The starting design is an antibody Fv against a DUF4873 domain-containing protein from Mycobacteriaceae.

Target: MTAHDDGVYAGPASLVVDDQRHPVRIRLTGHLNAFDGHYHWQGTVHDAPAEVKAGRAVVLCIGDRDAPARLLEHTAAGDLMISGTGCPPFWP

Starting design: VH: QVQLVQSGAEVKKPGASVKVSCKAFGYVSTNYDIHWVRQAPGQGLEWVGWILPKNGETRYAQKFQGRVTMTRDTSISTAYMELSRLRSDDTAVYYCARPSWRYRRILGSWGQGTMVTVSS VL: DIQMTQSPSSVSASVGDRVTIACQASQYISYYLNWYQQRPGKAPQLLIYAAELRHSGVPSRFSGSGSGTDFTLTINSLQPEDFATYYCQQPGNEPYTFGGGTKLEIK

Here is the predicted structure of the unmutated complex.
Amino acid sequence: MTAHDDGVYAGPASLVVDDQRHPVRIRLTGHLNAFDGHYHWQGTVHDAPAEVKAGRAVVLCIGDRDAPARLLEHTAAGDLMISGTGCPPFWP
Amino acid sequence: QVQLVQSGAEVKKPGASVKVSCKAFGYVSTNYDIHWVRQAPGQGLEWVGWILPKNGETRYAQKFQGRVTMTRDTSISTAYMELSRLRSDDTAVYYCARPSWRYRRILGSWGQGTMVTVSS
Amino acid sequence: DIQMTQSPSSVSASVGDRVTIACQASQYISYYLNWYQQRPGKAPQLLIYAAELRHSGVPSRFSGSGSGTDFTLTINSLQPEDFATYYCQQPGNEPYTFGGGTKLEIK
């Protein structure tokens, strides 16, 4: 069930952490959060190098856009979760 | 690594203009905007604006709109900031700075600063 | 324009002390917050970006935290080279405004 699927992104991205830029693949969705009035977005990171750890703050880059984000725990399938708040890097 | 080298100190009278240069050395790309930030003696940092060398696009803080002009010459990897109708409160060190290739929102390389003194 | 308010404007501390510097934005800026260090007579140098990420070569005694409108820079176990002025900056919306600065002085 999805109310705002027009905010989906799947494709290449980069993670910036420790002044290194790591190419990854990512799938993101987002929504306007009714409690704080801000856009929240989240998803999964694929192909992240081993040195990119859960629990880290990162910058997520897609094309010429970027946003601060946080790496969360892994999913049951082993993919690294990511979330952010505010304007997501996948909007045009 | 990029190194930014600015032109030397300037002394100007009120009403004059000043043009400060910022030359980039090392690995240089015209796809990175060059920012200008000033600092009056004993005061904080104030963002003036940026120029994108690739196409000459500029953005200026509203306070400077109409008095500042930023230009570039990509053939010599140099950006310029010109400030006109100078007043004594324009006395400041003017810095150029360049974003990091890793994350465009950080100013990772700074010039040494150019002191501009406007004395009546 | 987004106003960036730093507090305190100055602080006296001794080597080995822990110091916390606050920065408040007048509007929501998510995690778009940088911290710069400026030693006397030198250009500013980046310390922290995206509220909490340390720039390359910055010692681990520097840490940033916060989101939204309220941010802090913490320096644990002050060293002699840390006596400088610290600026926050929001890099998200033009004009990219700086805080007024916090001067850290030897007690």

Structures and binding changes alike are computed, not measured, and reflect how a model rates each variant's interface. Numbering is sequential along each chain.

The heavy chain reaches the target through CDR-H3, where heavy W101 and R102 meet target residues D19 to R21, and heavy Y103, R104 and R105 gather around target D66. In the light chain, CDR-L1 lies across target P68 and reaches H38 and T85. CDR-L2 and the framework residue light Y49 cover target A57 to V59, with polar contacts to target D19 and R70.

## Trial 1: light 31 and 52

Light Y31I with light E52M gives a much lower predicted affinity. The tyrosine rests on target P68, and the glutamate forms a salt bridge with target R70 that methionine cannot make. Losing that pairing may matter, but the variant cannot be placed reliably and the swaps are not separated.

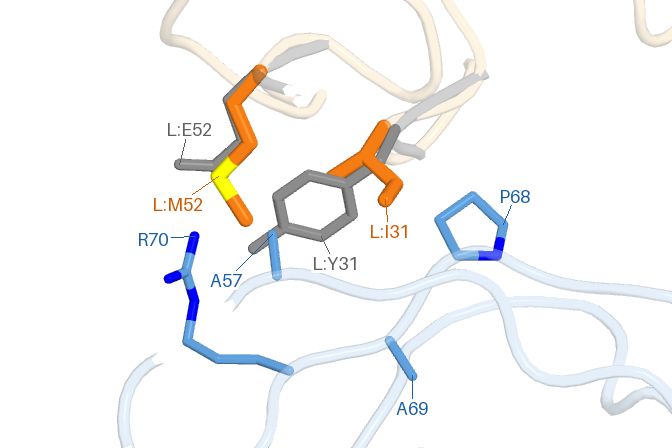
Light E52M and Y31I laid onto the earlier pose, with old side chains gray, new ones orange and target A57, P68, A69 and R70 blue. Only one of the repeated predictions is pictured each time, with dashes for its possible hydrogen bonds; only those that persist from model to model count as bonds in the text.

## Trial 2: light 30 and 56

Light S30R and S56T together are predicted to weaken binding. Light S30 hydrogen-bonds to the backbone of target T85, and light S56 sits against target D19. Both replacements are larger, but their contacts are uncertain, leaving the cause open.

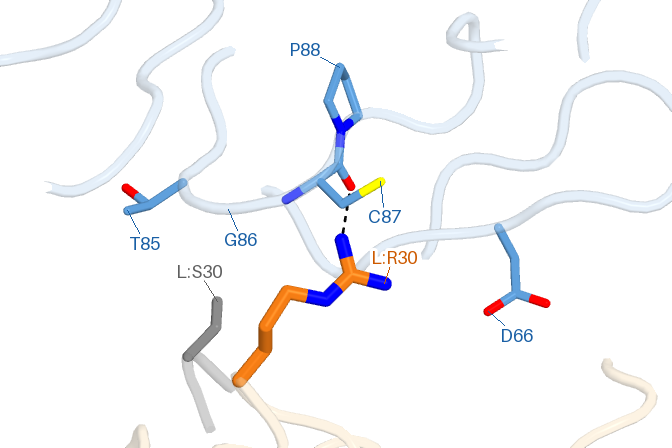
Light S30R near target D66 and T85 to P88.

## Trial 3: light 28 and 53

With light Y28H and L53F, the design is a much poorer predicted binder. Light Y28 leans on target H38, and light L53 on target A57 and V58. Without a dependable model of the new complex, neither swap can be singled out.

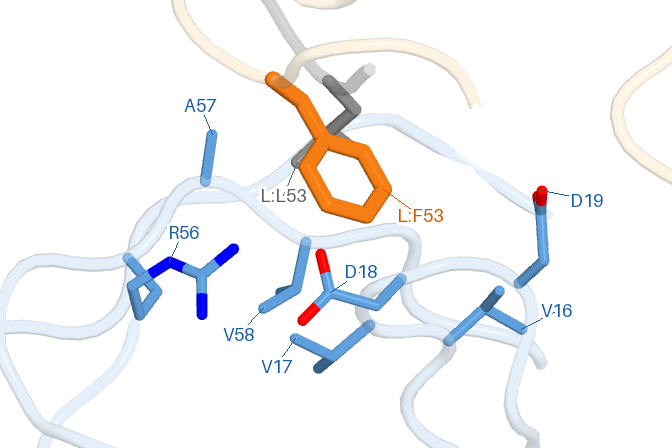
Light L53F near target V16 to D19 and R56 to V58.

## Trial 4: heavy 103

Heavy Y103F is expected to reduce affinity sharply. The tyrosine lies against target V59 and D66 and hydrogen-bonds to D66. Phenylalanine lacks only the hydroxyl, suggesting that this group matters in the starting design, although the variant's placement is uncertain.

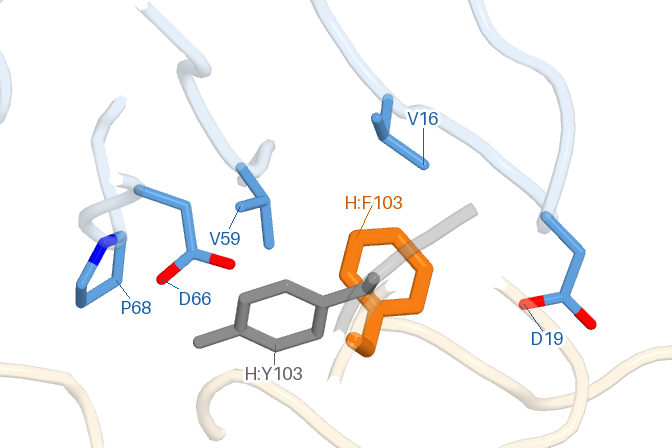
Heavy Y103F with target V59, D66 and P68.

## Trial 5: heavy 101 and light 31

Heavy W101E and light Y31L yield a better predicted binder. The tryptophan rests against target R21, which the glutamate only grazes, while leucine keeps the tyrosine's contact with target P68. An acid may suit the arginine's neighbourhood, but no salt bridge appears and the contacts do not explain the gain. Both swaps are carried forward.

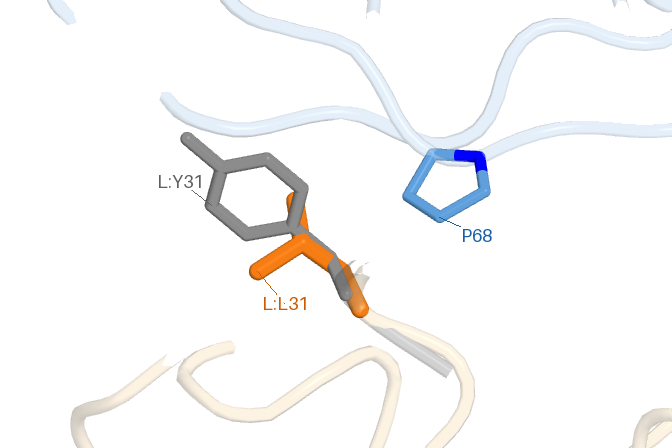
Light Y31L beside target P68.

## Trial 6: light 53

Light L53N is predicted to strengthen binding. Leucine's nonpolar contact with target A57 and V58 gives way to hydrogen bonds with target R56 and the backbones of D18 and A57. A small amide both donates and accepts, which probably lets it link these two target segments. Nearby, light E52 gains a bond to the target backbone and light Y32 loses one. The swap joins the best design so far.

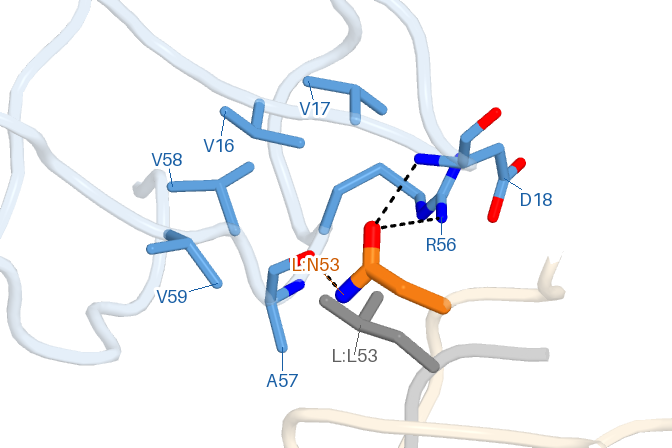
Light L53N among target D18, R56, A57 and V58.

## Trial 7: heavy 102

After heavy R102S, predicted affinity is lower. Serine still touches target D19, and its own backbone bonds to target R21, but the arginine's hydrogen bond to the D19 backbone is gone. Serine may be too short to make it.

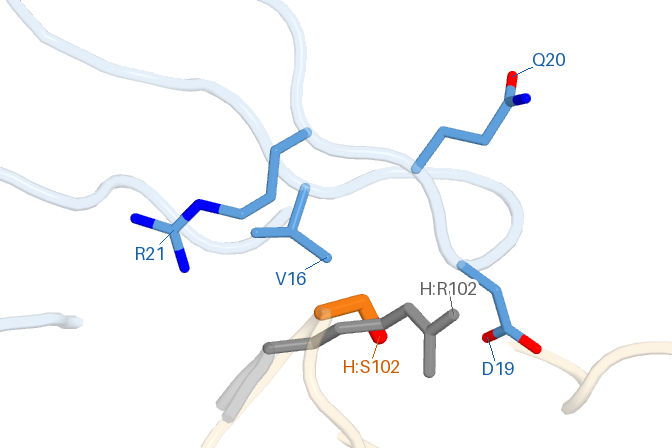
Heavy R102S with target V16, D19, Q20 and R21.

## Trial 8: light 53

Light N53R makes a much poorer predicted binder. Arginine keeps the bond to the target A57 backbone and forms a salt bridge with target D18, but gives up the bonds to R56 and the D18 backbone. It also brings positive charge close to target R56, and that repulsion plausibly outweighs the new bridge.

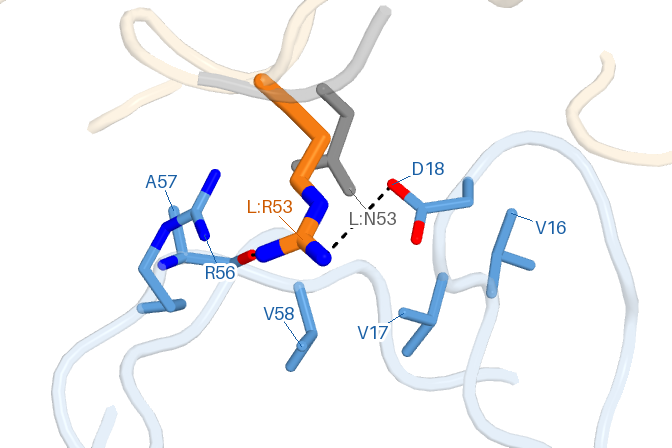
Light N53R among target D18, R56 and A57.

## Trial 9: heavy 103 and light 49

Combining heavy Y103H with light Y49R is predicted to weaken binding greatly. Histidine stays against target V59 and hydrogen-bonds to D66. Arginine reaches the target D18 backbone but loses light Y49's hydrogen bonds to target D19 and its contact with V59. Heavy R102 also leaves D19, so a looser hold on that loop is a likely cause, though either swap could contribute.

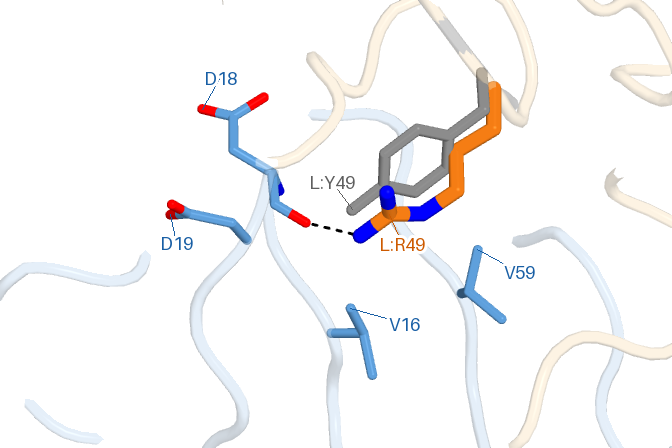
Light Y49R with target V16, D18, D19 and V59.

## Trial 10: light 49

Light Y49N on its own leaves predicted affinity much lower. The tyrosine bonds to both the side chain and backbone of target D19 and covers V59, whereas asparagine only brushes V59. Light H55 loses its bond to D19 too. This framework position seems to need the ring's reach and its polar tip.

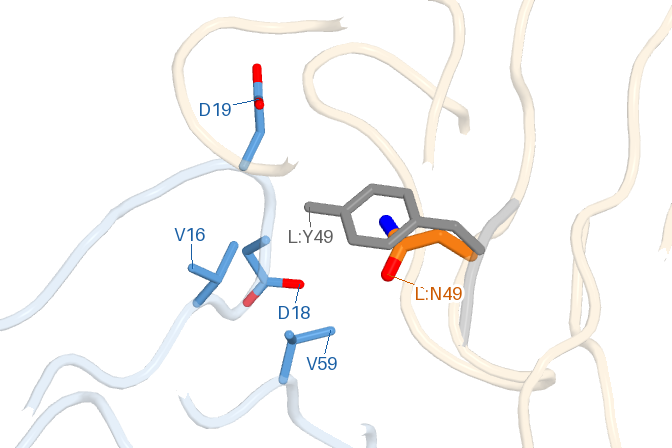
Light Y49N with target V16, D18, D19 and V59.

## Trial 11: light 31

Light L31N is expected to reduce affinity substantially. In the best design so far, leucine nestles among target A57, P68, A69 and R70, while asparagine retains only P68. The two side chains are similar in size, so this patch probably prefers a nonpolar partner.

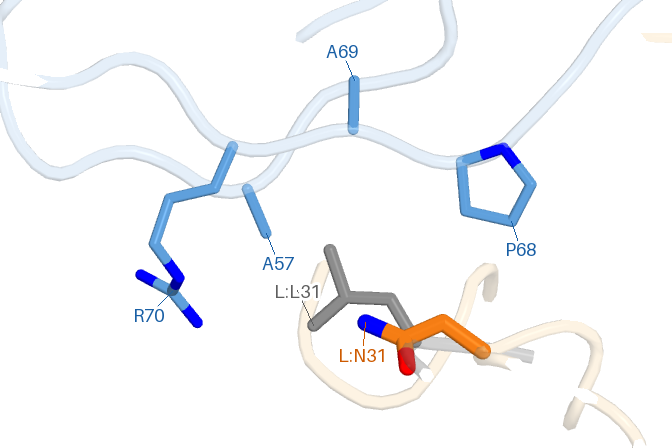
Light L31N with target A57, P68, A69 and R70.

## Trial 12: light 52

With light E52K, predicted affinity is far lower. Glutamate pairs with target R70 and bonds to the A57 backbone. The variant has no trustworthy placement, but a lysine here would probably be repelled by target R56 and R70.

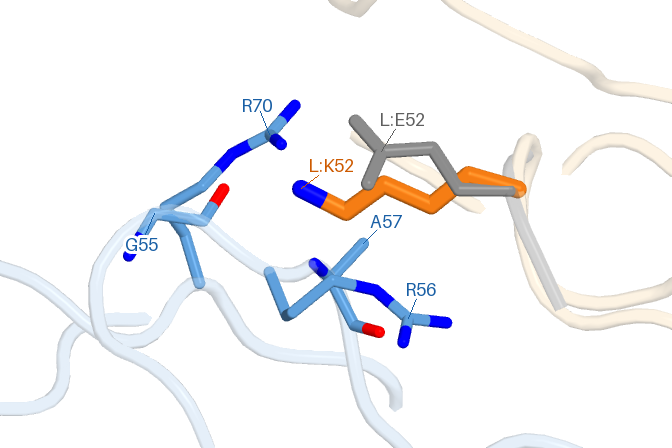
Light E52K laid onto the earlier pose, with target G55, R56, A57 and R70.

## Trial 13: light 49 and 52

Light Y49N plus E52H produces a far poorer predicted binder. The swaps remove the tyrosine that holds target D19 and the acid that pairs with target R70, and the new contacts are unresolved. Y49N alone is already costly, so the histidine's share is unknown.

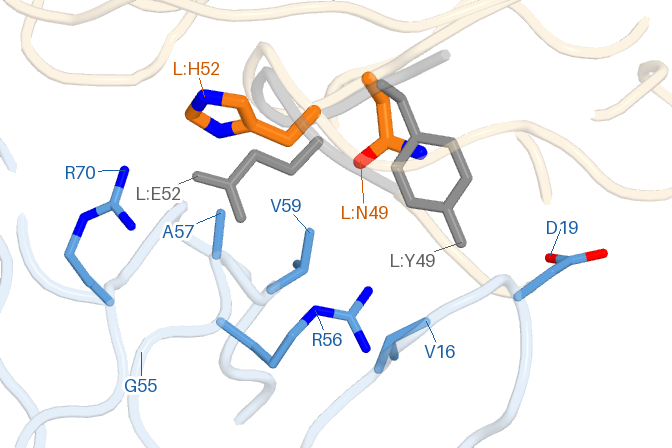
Light E52H and Y49N with target D19, A57, V59 and R70.

## Trial 14: light 32

Light Y32P is predicted to weaken binding severely. Both residues touch target P68, so the contacts do not account for the drop. Proline restricts the backbone and removes its amide hydrogen, which may distort CDR-L1.

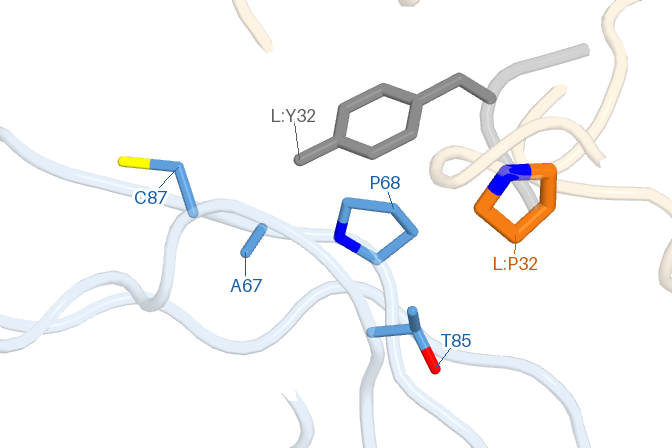
Light Y32P with target A67, P68, T85 and C87.

## Trial 15: light 92

Light G92Y is expected to enhance affinity. Glycine makes no lasting contact, while tyrosine hydrogen-bonds to target H38, apparently giving CDR-L3 the reach to join the interface. Heavy E101 also gains a bond from its backbone to target R21, and heavy R102 meets target V16, though it comes near the like charge of R21. This variant becomes the best design so far.

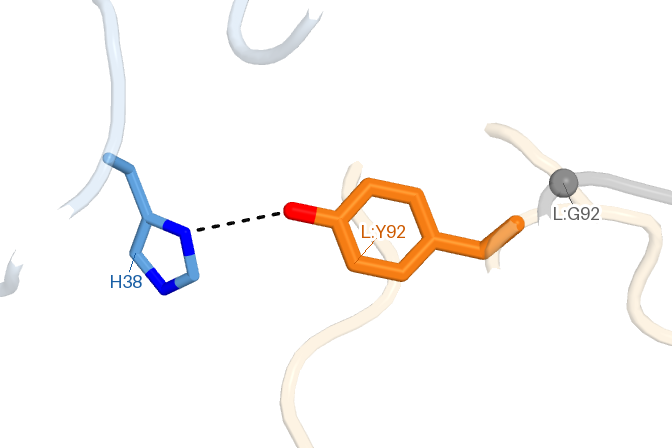
Light G92Y beside target H38.

## Trial 16: light 30 and 56

Light S30F with S56Y leaves predicted affinity about the same. Where light S30 only skims target T85, phenylalanine spreads over P68, A69, G84 and T85. Light Y56 keeps its backbone bond to target D19 but loses the serine's side-chain bond. The effects may cancel, or both may be small, and neither swap is kept.

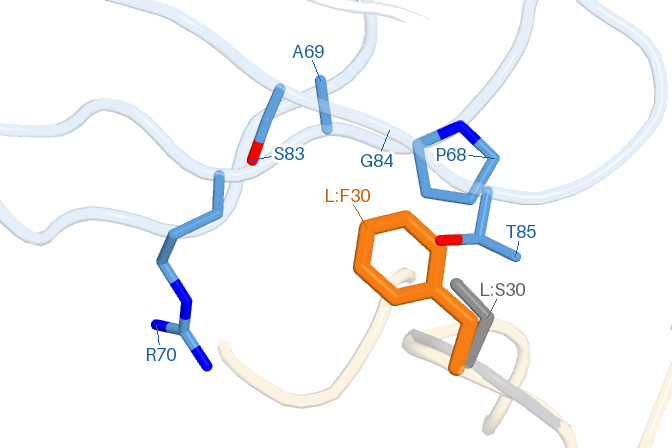
Light S30F with target P68, A69, G84 and T85.

## Trial 17: heavy 102

Heavy R102Y gives a poorer predicted binder. Tyrosine contacts target V16, D19 and Q20, bonds to the D19 side chain and removes the like charge near R21. Like serine, however, it lacks the bond to the D19 backbone, which may be the more valuable contact. Light R54 also loses its salt bridge with target D18.

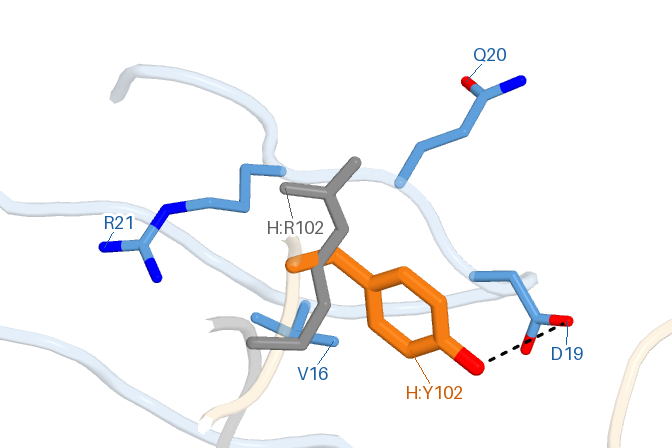
Heavy R102Y with target V16, D19, Q20 and R21.

## The best design and what the target favors

The best design overall comes from trial 15 and carries heavy W101E with light Y31L, L53N and G92Y. It is a much better predicted binder than the start, and its interface is modelled with confidence.

Final design: VH: QVQLVQSGAEVKKPGASVKVSCKAFGYVSTNYDIHWVRQAPGQGLEWVGWILPKNGETRYAQKFQGRVTMTRDTSISTAYMELSRLRSDDTAVYYCARPSERYRRILGSWGQGTMVTVSS VL: DIQMTQSPSSVSASVGDRVTIACQASQYISLYLNWYQQRPGKAPQLLIYAAENRHSGVPSRFSGSGSGTDFTLTINSLQPEDFATYYCQQPYNEPYTFGGGTKLEIK

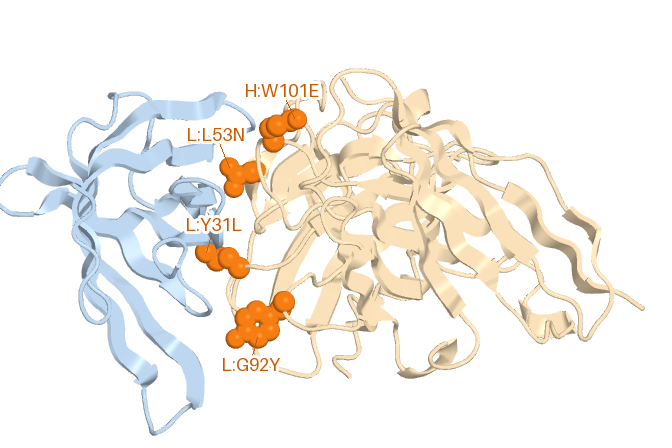
The whole final complex, with the target pale blue, the binder pale orange and side chains that differ from the start as orange spheres.

The predictions favor a binder that surrounds the target's acidic D18 and D19 loop with hydrogen bonds, including bonds to its backbone. That means tyrosine at light 49, a small neutral amide at light 53 and arginine at heavy 102, supported by light R54, H55 and S56. Target R56 and R70 suit an acid at light 52. The patch around target P68 favors nonpolar leucine at light 31, with tyrosine kept at light 32. Tyrosine is also preferred at heavy 103, over target V59 and D66, and at light 92, where it reaches target H38.

The predictions argue against positive charge at light 52 or 53, a short polar residue at light 31 or 49, proline at light 32 and removal of the heavy Y103 hydroxyl. Extra contact area or a new salt bridge does not by itself raise predicted affinity, particularly when it costs a hydrogen bond to the target's backbone.